# Shaping a Minibinder Against a Zinc-Dependent Peptidase

A tyrosine on an exposed β-strand marks the middle of a binding site on the zinc-dependent peptidase of Thermodesulfobacterium. An acidic patch lies to one side and a group of aromatic rings to the other. A 67-residue minibinder meets this surface with a strand, its flanking loops and a helix. All structures and outcomes here are computed predictions, untested by experiment.

Target sequence: MKKISIFLVYTDLKDDILLALKSHLETIFGYSVNFYGLVFDFSLAYNPKRNQYISSKIIDLFSKYKKNLKEKWVVLVDVDLYSHGLNFVFGEADPKRGIAVVSHARLNPEFYGLAFDEKIFTERLIKEVTHELGHLFFLPHCFHPNCVMSFSNTIADVDRKNKSFCFICESFLKTYLCMEKIFII

Starting binder: MAERPGAIIIKRPATWPAEGRRAYRLLMREAARLPPVGFITVDGPPTEAEARRMARELRRRVRRRRR

The predicted pose of the binder on its target:
Amino acid sequence: MKKISIFLVYTDLKDDILLALKSHLETIFGYSVNFYGLVFDFSLAYNPKRNQYISSKIIDLFSKYKKNLKEKWVVLVDVDLYSHGLNFVFGEADPKRGIAVVSHARLNPEFYGLAFDEKIFTERLIKEVTHELGHLFFLPHCFHPNCVMSFSNTIADVDRKNKSFCFICESFLKTYLCMEKIFII
Amino acid sequence: MAERPGAIIIKRPATWPAEGRRAYRLLMREAARLPPVGFITVDGPPTEAEARRMARELRRRVRRRRR
Repeated sequence: MKKISIFLVYTDLKDDILLALKSHLETIFGYSVNFYGLVFDFSLAYNPKRNQYISSKIIDLFSKYKKNLKEKWVVLVDVDLYSHGLNFVFGEADPKRGIAVVSHARLNPEFYGLAFDEKIFTERLIKEVTHELGHLFFLPHCFHPNCVMSFSNTIADVDRKNKSFCFICESFLKTYLCMEKIFII
Repeated sequence: MAERPGAIIIKRPATWPAEGRRAYRLLMREAARLPPVGFITVDGPPTEAEARRMARELRRRVRRRRR
């Protein structure tokens, strides 16, 4: 069974946000998307000096419960993330284990002192989740700035890019999905 | 020594009748007050009454530990 499992850590999201995300991801990847609430202690990933969580450590801690390496898991958190050598990251992916983490803390306009805007939040969430899932399907960062696989340093970079793959990245994804289907038969 | 982290996982449909969403959020709030143990997966509760029953059951499962 081809499944994407999205784990909402403590915080719930509105149904219309989840439906938009589910619809987009199912269209793009052809996988079934399921949501779960997750209660899990990520405190070992917390750095109190930065008030941030280490993204790779969140992946390490939760991956121990992932039995099927071919399933795709996305952990959604509302806390701020960083990777070593960076001030923050929106997310991180481990393609070999098939698990990624995405923070929506910096996707929320309120982080930047603006009023919440559900449309902007939803578009940003779709872009970032699609980006990390692209890595779980073995897509690298793309040099086309409008491709969802382009690396984003700032929220402005996220806002400028599309939620879809460029032609080249889409072609690589379709080739991967075609090869996966052939070997199943 | 340090305990292994555990997980409590509650299925969450993308859309749900309003009572089910309230029940899910109630169960999530109650589960968040518990230390996670093992790997526990439950269905989303259809009603608030079921959520309260499930929360009591989760509390009992979490408090039953070997010494």

Each candidate makes one or two swaps in the baseline, the best design so far.

## The pairing strand and its surroundings

The binder's first strand forms backbone hydrogen bonds with target Gly37 and Val39. In the loop that follows it, the first candidate makes the swap Ala14→Leu, which is predicted to diminish binding sharply. Alanine rests against target Phe35, while leucine also reaches Leu18, Leu19 and Lys22. Elsewhere some new packing appears, but binder Ala7 leaves target Phe40 and binder Arg25 loses its salt bridge to target Asp12. The extra bulk may shift the whole binder.

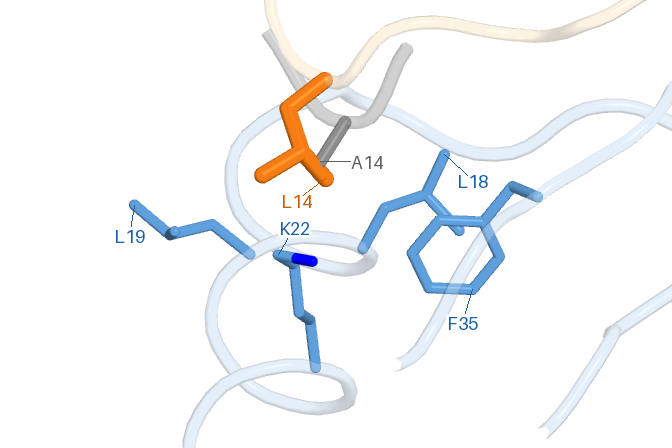
Ala14→Leu, with the old side chain in gray, the new one in orange, and target Leu18, Leu19, Lys22 and Phe35 in blue. Dashes in these pictures mark polar contacts in a single prediction; the description keeps to bonds found in a majority of the models.

With Ala7→Met in the strand and Met28→Val in the first helix, the modelled interface deteriorates severely. In the baseline, Ala7 touches target Phe40 and Met28 lies across target Tyr10, Gly37 and Val39. The candidate cannot be placed reliably, and neither swap can be blamed individually.

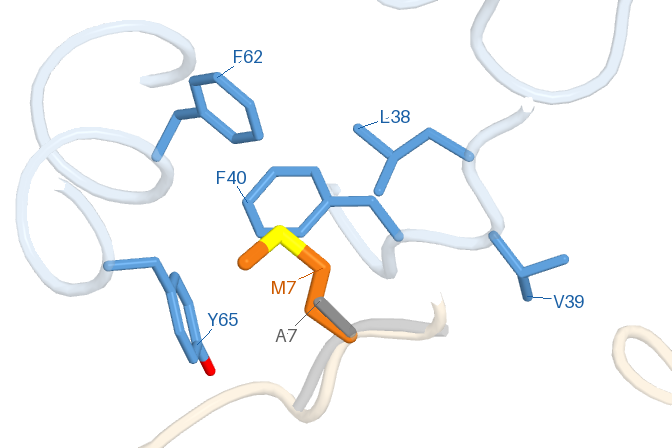
Ala7→Met beside target Leu38, Val39, Phe40, Phe62 and Tyr65.

Combining Ile9→Thr in the strand with Pro36→Val in a later loop is predicted to be neutral, so the baseline stands. Threonine, β-branched like isoleucine, keeps the contacts with target Phe7 and Tyr36. Pro36 only grazes target Val39 and Asp41, and valine makes no lasting contact.

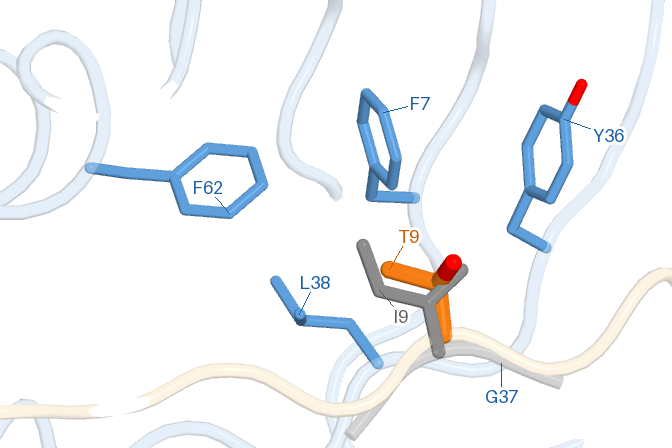
Ile9→Thr near target Phe7, Tyr36 and Leu38.

The strand swap Ile8→Glu is predicted to be strongly deleterious. Ile8 pairs with target Val39 through the backbone, whereas the glutamate candidate finds no dependable binding mode. Glutamate favors strands less than isoleucine does, and its charge may also be unwelcome here.

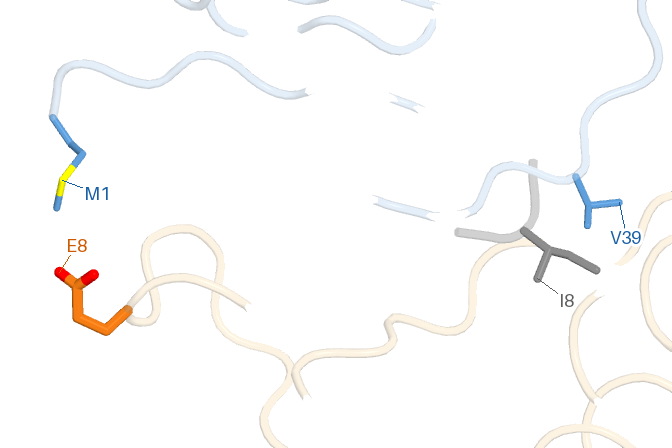
Ile8→Glu, overlaid on the earlier design's pose, with target Met1 and Val39.

Just beyond the strand, Arg12→Ser makes the design far less likely to bind, by the model. Arginine forms salt bridges with target Asp12 and Asp15, hydrogen-bonds to the backbones of Leu13 and Phe35, and lies against Leu18, Phe35 and Tyr36. Serine lacks both the charge and the reach, which probably explains why no convincing complex emerges.

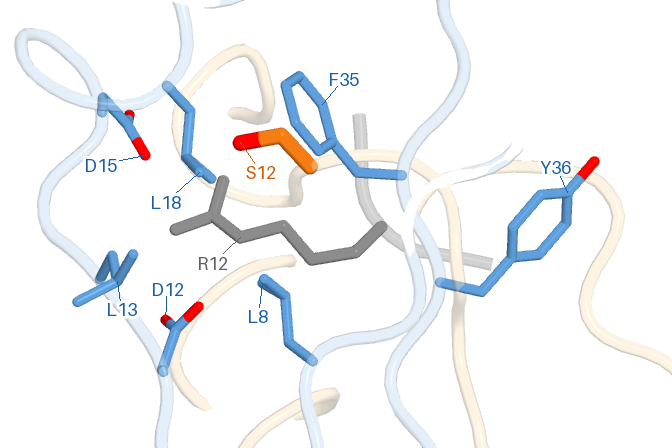
Arg12→Ser, overlaid on the earlier design's pose, among target Asp12, Leu13, Asp15, Leu18, Phe35 and Tyr36.

The next candidate joins Pro5→Ile, in the loop before the strand, to Ile8→Leu and is predicted to be very harmful. Position 5 still touches target Phe40 but loses its backbone hydrogen bond to Tyr65. Leu8 keeps the strand pairing and adds packing against target Val39. Further packing appears elsewhere, yet binder Tyr24 loses its hydrogen bond to target Gly37. The lost bonds may outweigh the gains, though the two swaps cannot be separated.

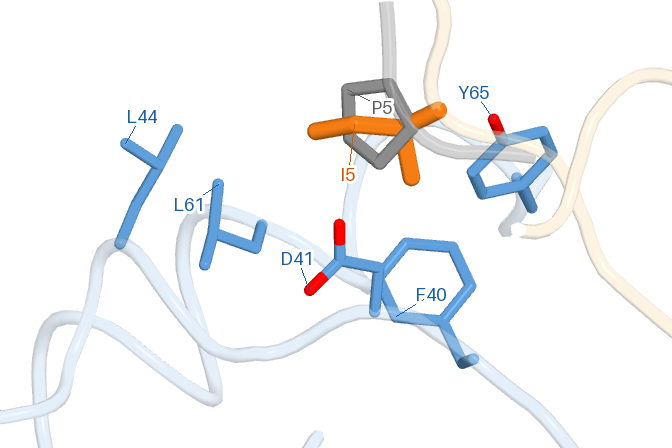
Pro5→Ile near target Phe40, Asp41 and Tyr65.

## The helix face and the N-terminal loop

On the first helix, Arg25→Trp is predicted to diminish binding. A salt bridge with target Asp12 gives way to packing against Tyr10, Thr11 and Asp12. Binder Tyr24 again loses its hydrogen bond, and binder Arg12 no longer touches target Tyr36. This acidic spot appears to prefer a complementary charge to a large ring.

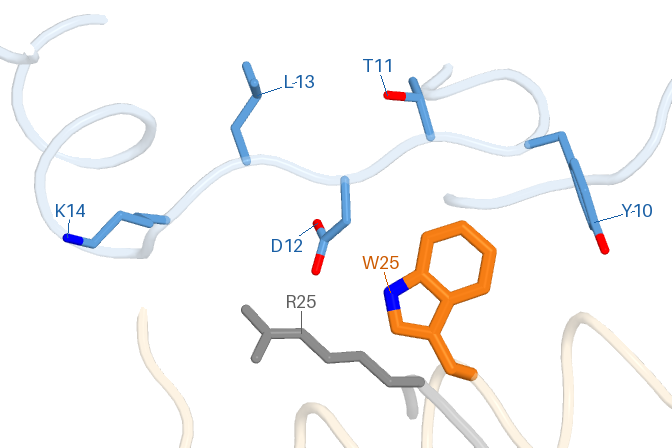
Arg25→Trp beside target Tyr10, Thr11 and Asp12.

After Gly6→Val in the N-terminal loop, the modelled interface deteriorates greatly. The glycine backbone hydrogen-bonds to target Tyr65, but with valine the binder's placement becomes uncertain. The loop may need backbone angles that a branched residue cannot easily adopt.

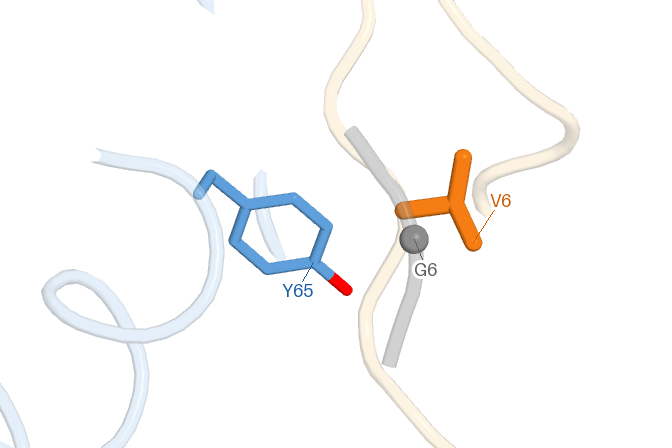
Gly6→Val next to target Tyr65.

Back on the helix, Tyr24→Phe is predicted to be highly deleterious. Tyrosine sits against target Asp12 and Gly37 and hydrogen-bonds to the Gly37 backbone. Phenylalanine lacks only the hydroxyl, yet yields no reliable complex, suggesting that this bond helps locate the helix.

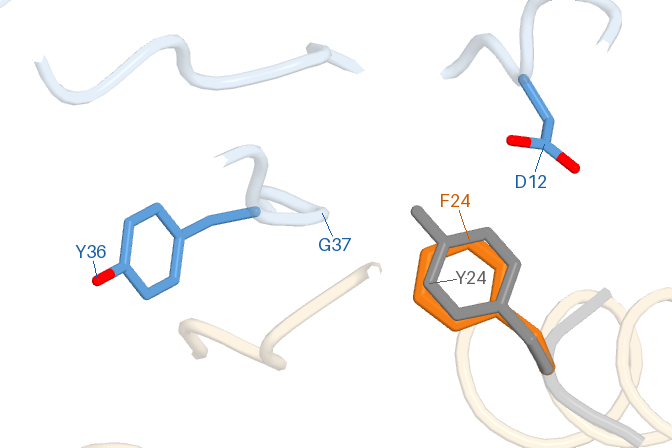
Tyr24→Phe with target Asp12, Tyr36 and Gly37.

A candidate carrying Pro5→Phe is much less likely to bind, by the model. Proline supplies packing against target Phe40 and a backbone hydrogen bond to Tyr65, whereas phenylalanine leaves the binder without a well-defined position. Proline's rigidity may matter more than added hydrophobic surface, which would also fit the isoleucine candidate.

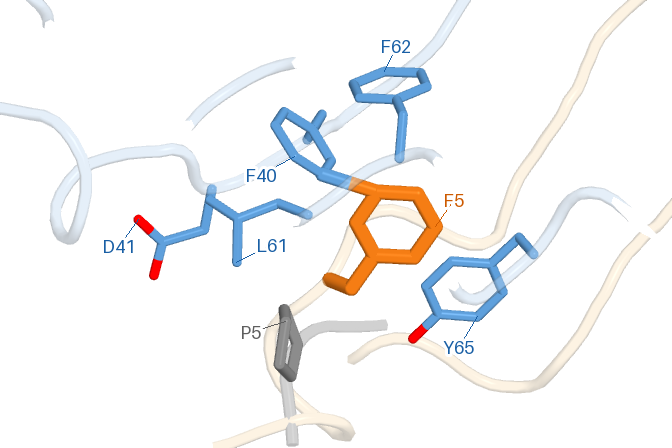
Pro5→Phe near target Phe40, Phe62 and Tyr65.

## The start of the helix and the second strand

In the loop leading into the helix, Trp16→Ala is predicted to boost binding, and this candidate becomes the baseline. Tryptophan merely brushes target Asp15, while alanine hydrogen-bonds to it through the backbone. Removing the large ring plausibly lets the main chain settle toward the aspartate.

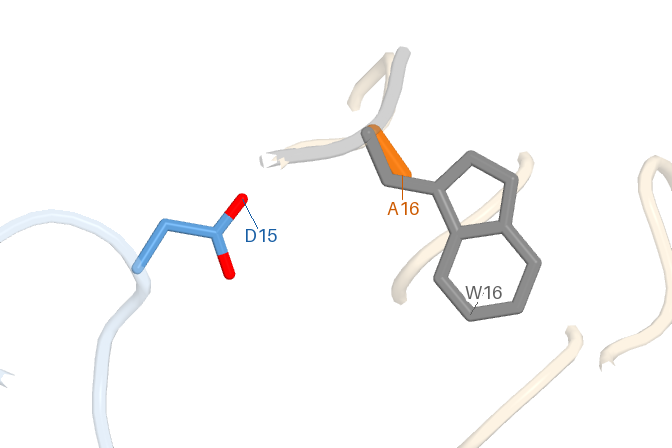
Trp16→Ala beside target Asp15.

Within the helix, Ala23→Gly is predicted to be very harmful. Neither residue makes steady contact with the target, and binder Met28 and Ala32 even gain packing against target Tyr10 relative to the baseline, so the contacts do not explain the result. Glycine may destabilize the helix.

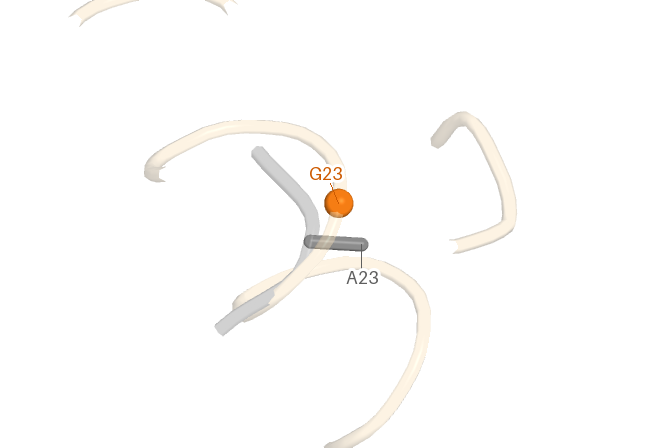
Ala23→Gly, with no target residue close enough to be drawn.

Together, Ala18→Pro in the first helix and Phe39→Leu in the second strand are predicted to be beneficial, and both join Ala16 in the baseline. Position 18 has no lasting target contact either way, and Leu39 meets target Tyr65 as phenylalanine does, so the contacts offer no clear reason. Proline often suits a helix's first turn, but either swap could be responsible.

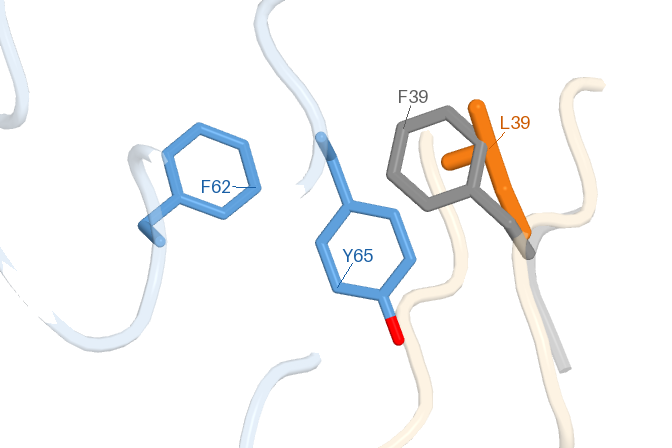
Phe39→Leu with target Phe62 and Tyr65.

## The connecting loop and the strand edge

Applied to this baseline, Ala14→Leu is again predicted to be deleterious. Alanine now touches target Lys22 and Phe35, and leucine adds Leu18 and Leu19. More contact brings no benefit in either background, suggesting that the loop sits best with a small residue here.

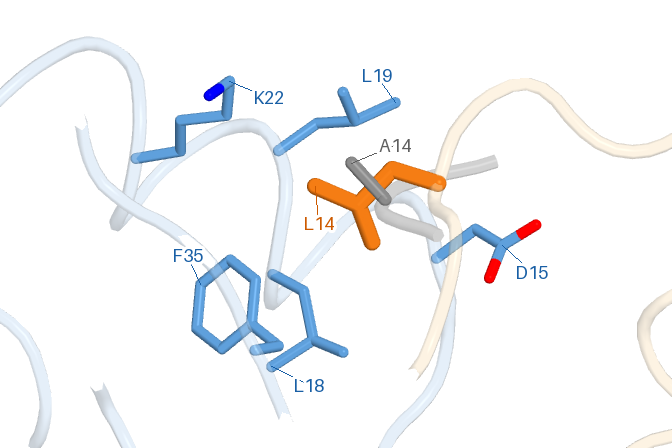
Ala14→Leu among target Asp15, Leu18, Leu19, Lys22 and Phe35.

When Ala14→Leu is combined with the helix swap Arg21→Leu, the modelled interface deteriorates. Leu14 gains target Leu18 and Leu19 and keeps Phe35, but leaves Lys22. At position 21, a salt bridge with target Asp15 becomes a glancing contact with Asp12 and Asp15, while binder Tyr24 and Arg25 stop packing against target Asp12. Losing the charge may hurt, but Leu14 is already unfavorable alone.

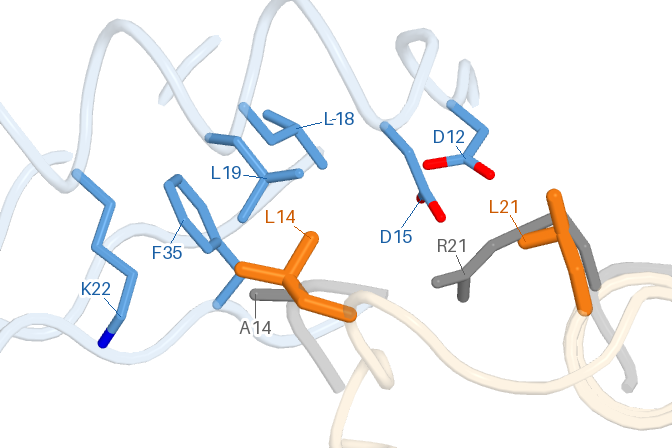
Ala14→Leu and Arg21→Leu with target Asp12, Asp15, Leu18, Leu19 and Phe35.

The loop swap Thr15→Tyr is predicted to be harmless, though no improvement, and is not kept. Threonine rests on target Leu19, whereas tyrosine only skims Asp15 and Leu19. Binder Ala14 picks up contact with target Leu19, perhaps compensating.

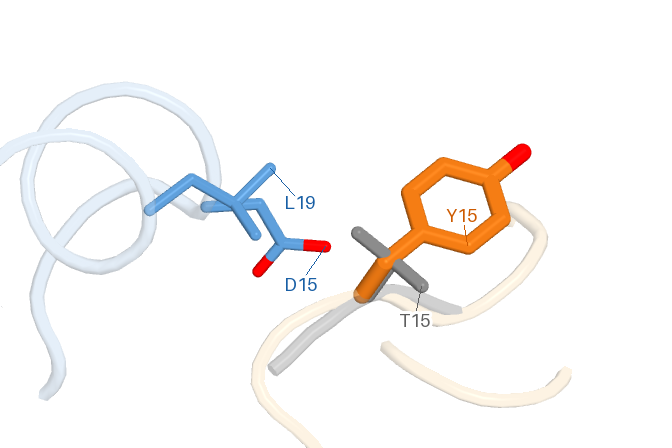
Thr15→Tyr near target Asp15 and Leu19.

In the strand, Ile8→Met is predicted to diminish binding. Methionine retains the backbone bond to target Val39 and adds packing there, while binder Arg4 gains contact with target Tyr65, so the contacts do not account for the decline. Glutamate, leucine and methionine all lack isoleucine's β-branch, which may help keep the strand extended.

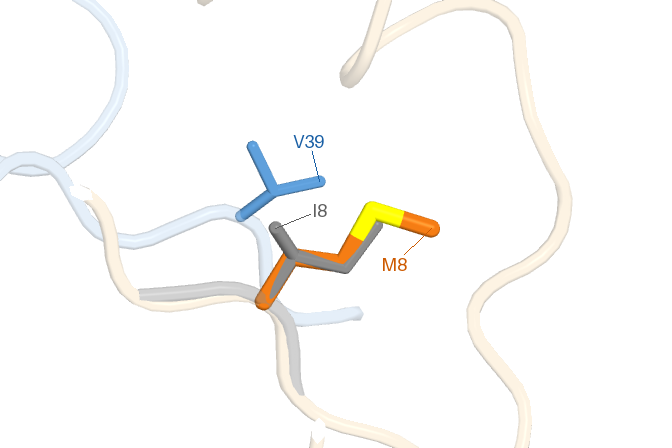
Ile8→Met beside target Val39.

## The whole interface

The best design carries Trp16→Ala, Ala18→Pro and Phe39→Leu. By the model, it is far more likely to bind than the starting design, and its interface is predicted with confidence.

Final binder: MAERPGAIIIKRPATAPPEGRRAYRLLMREAARLPPVGLITVDGPPTEAEARRMARELRRRVRRRRR

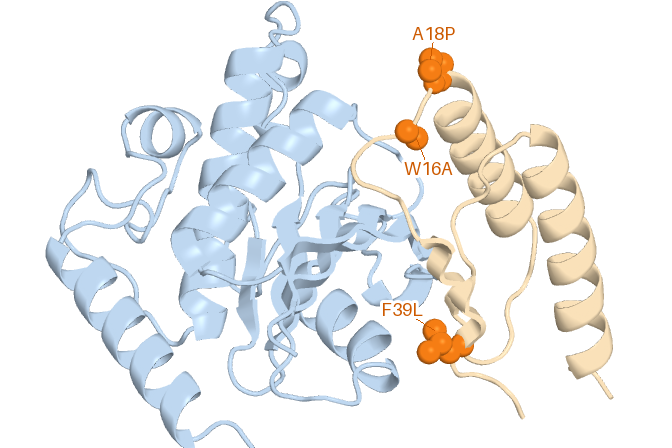
The final complex, with the target in pale blue, the binder in pale orange and the side chains that differ from the start as orange spheres.

The predictions favor a binder strand that pairs with target Gly37 and Val39, with isoleucine at binder position 8 and either isoleucine or threonine at position 9. Target Asp12 and Asp15 call for long, positive side chains: binder Arg12 above all, supported by Arg25 and probably Arg21. Binder Tyr24 needs its hydroxyl for the target backbone, and binder Pro5 and Gly6 suit the aromatic patch at target Phe40 and Tyr65.

The predictions also favor alanine at binder positions 14, 16 and 23, along with Pro18 and Leu39 taken as a pair. They argue against bulk at positions 14 and 16, glycine at helix position 23, and trading a hydrogen bond or salt bridge for extra hydrophobic contact.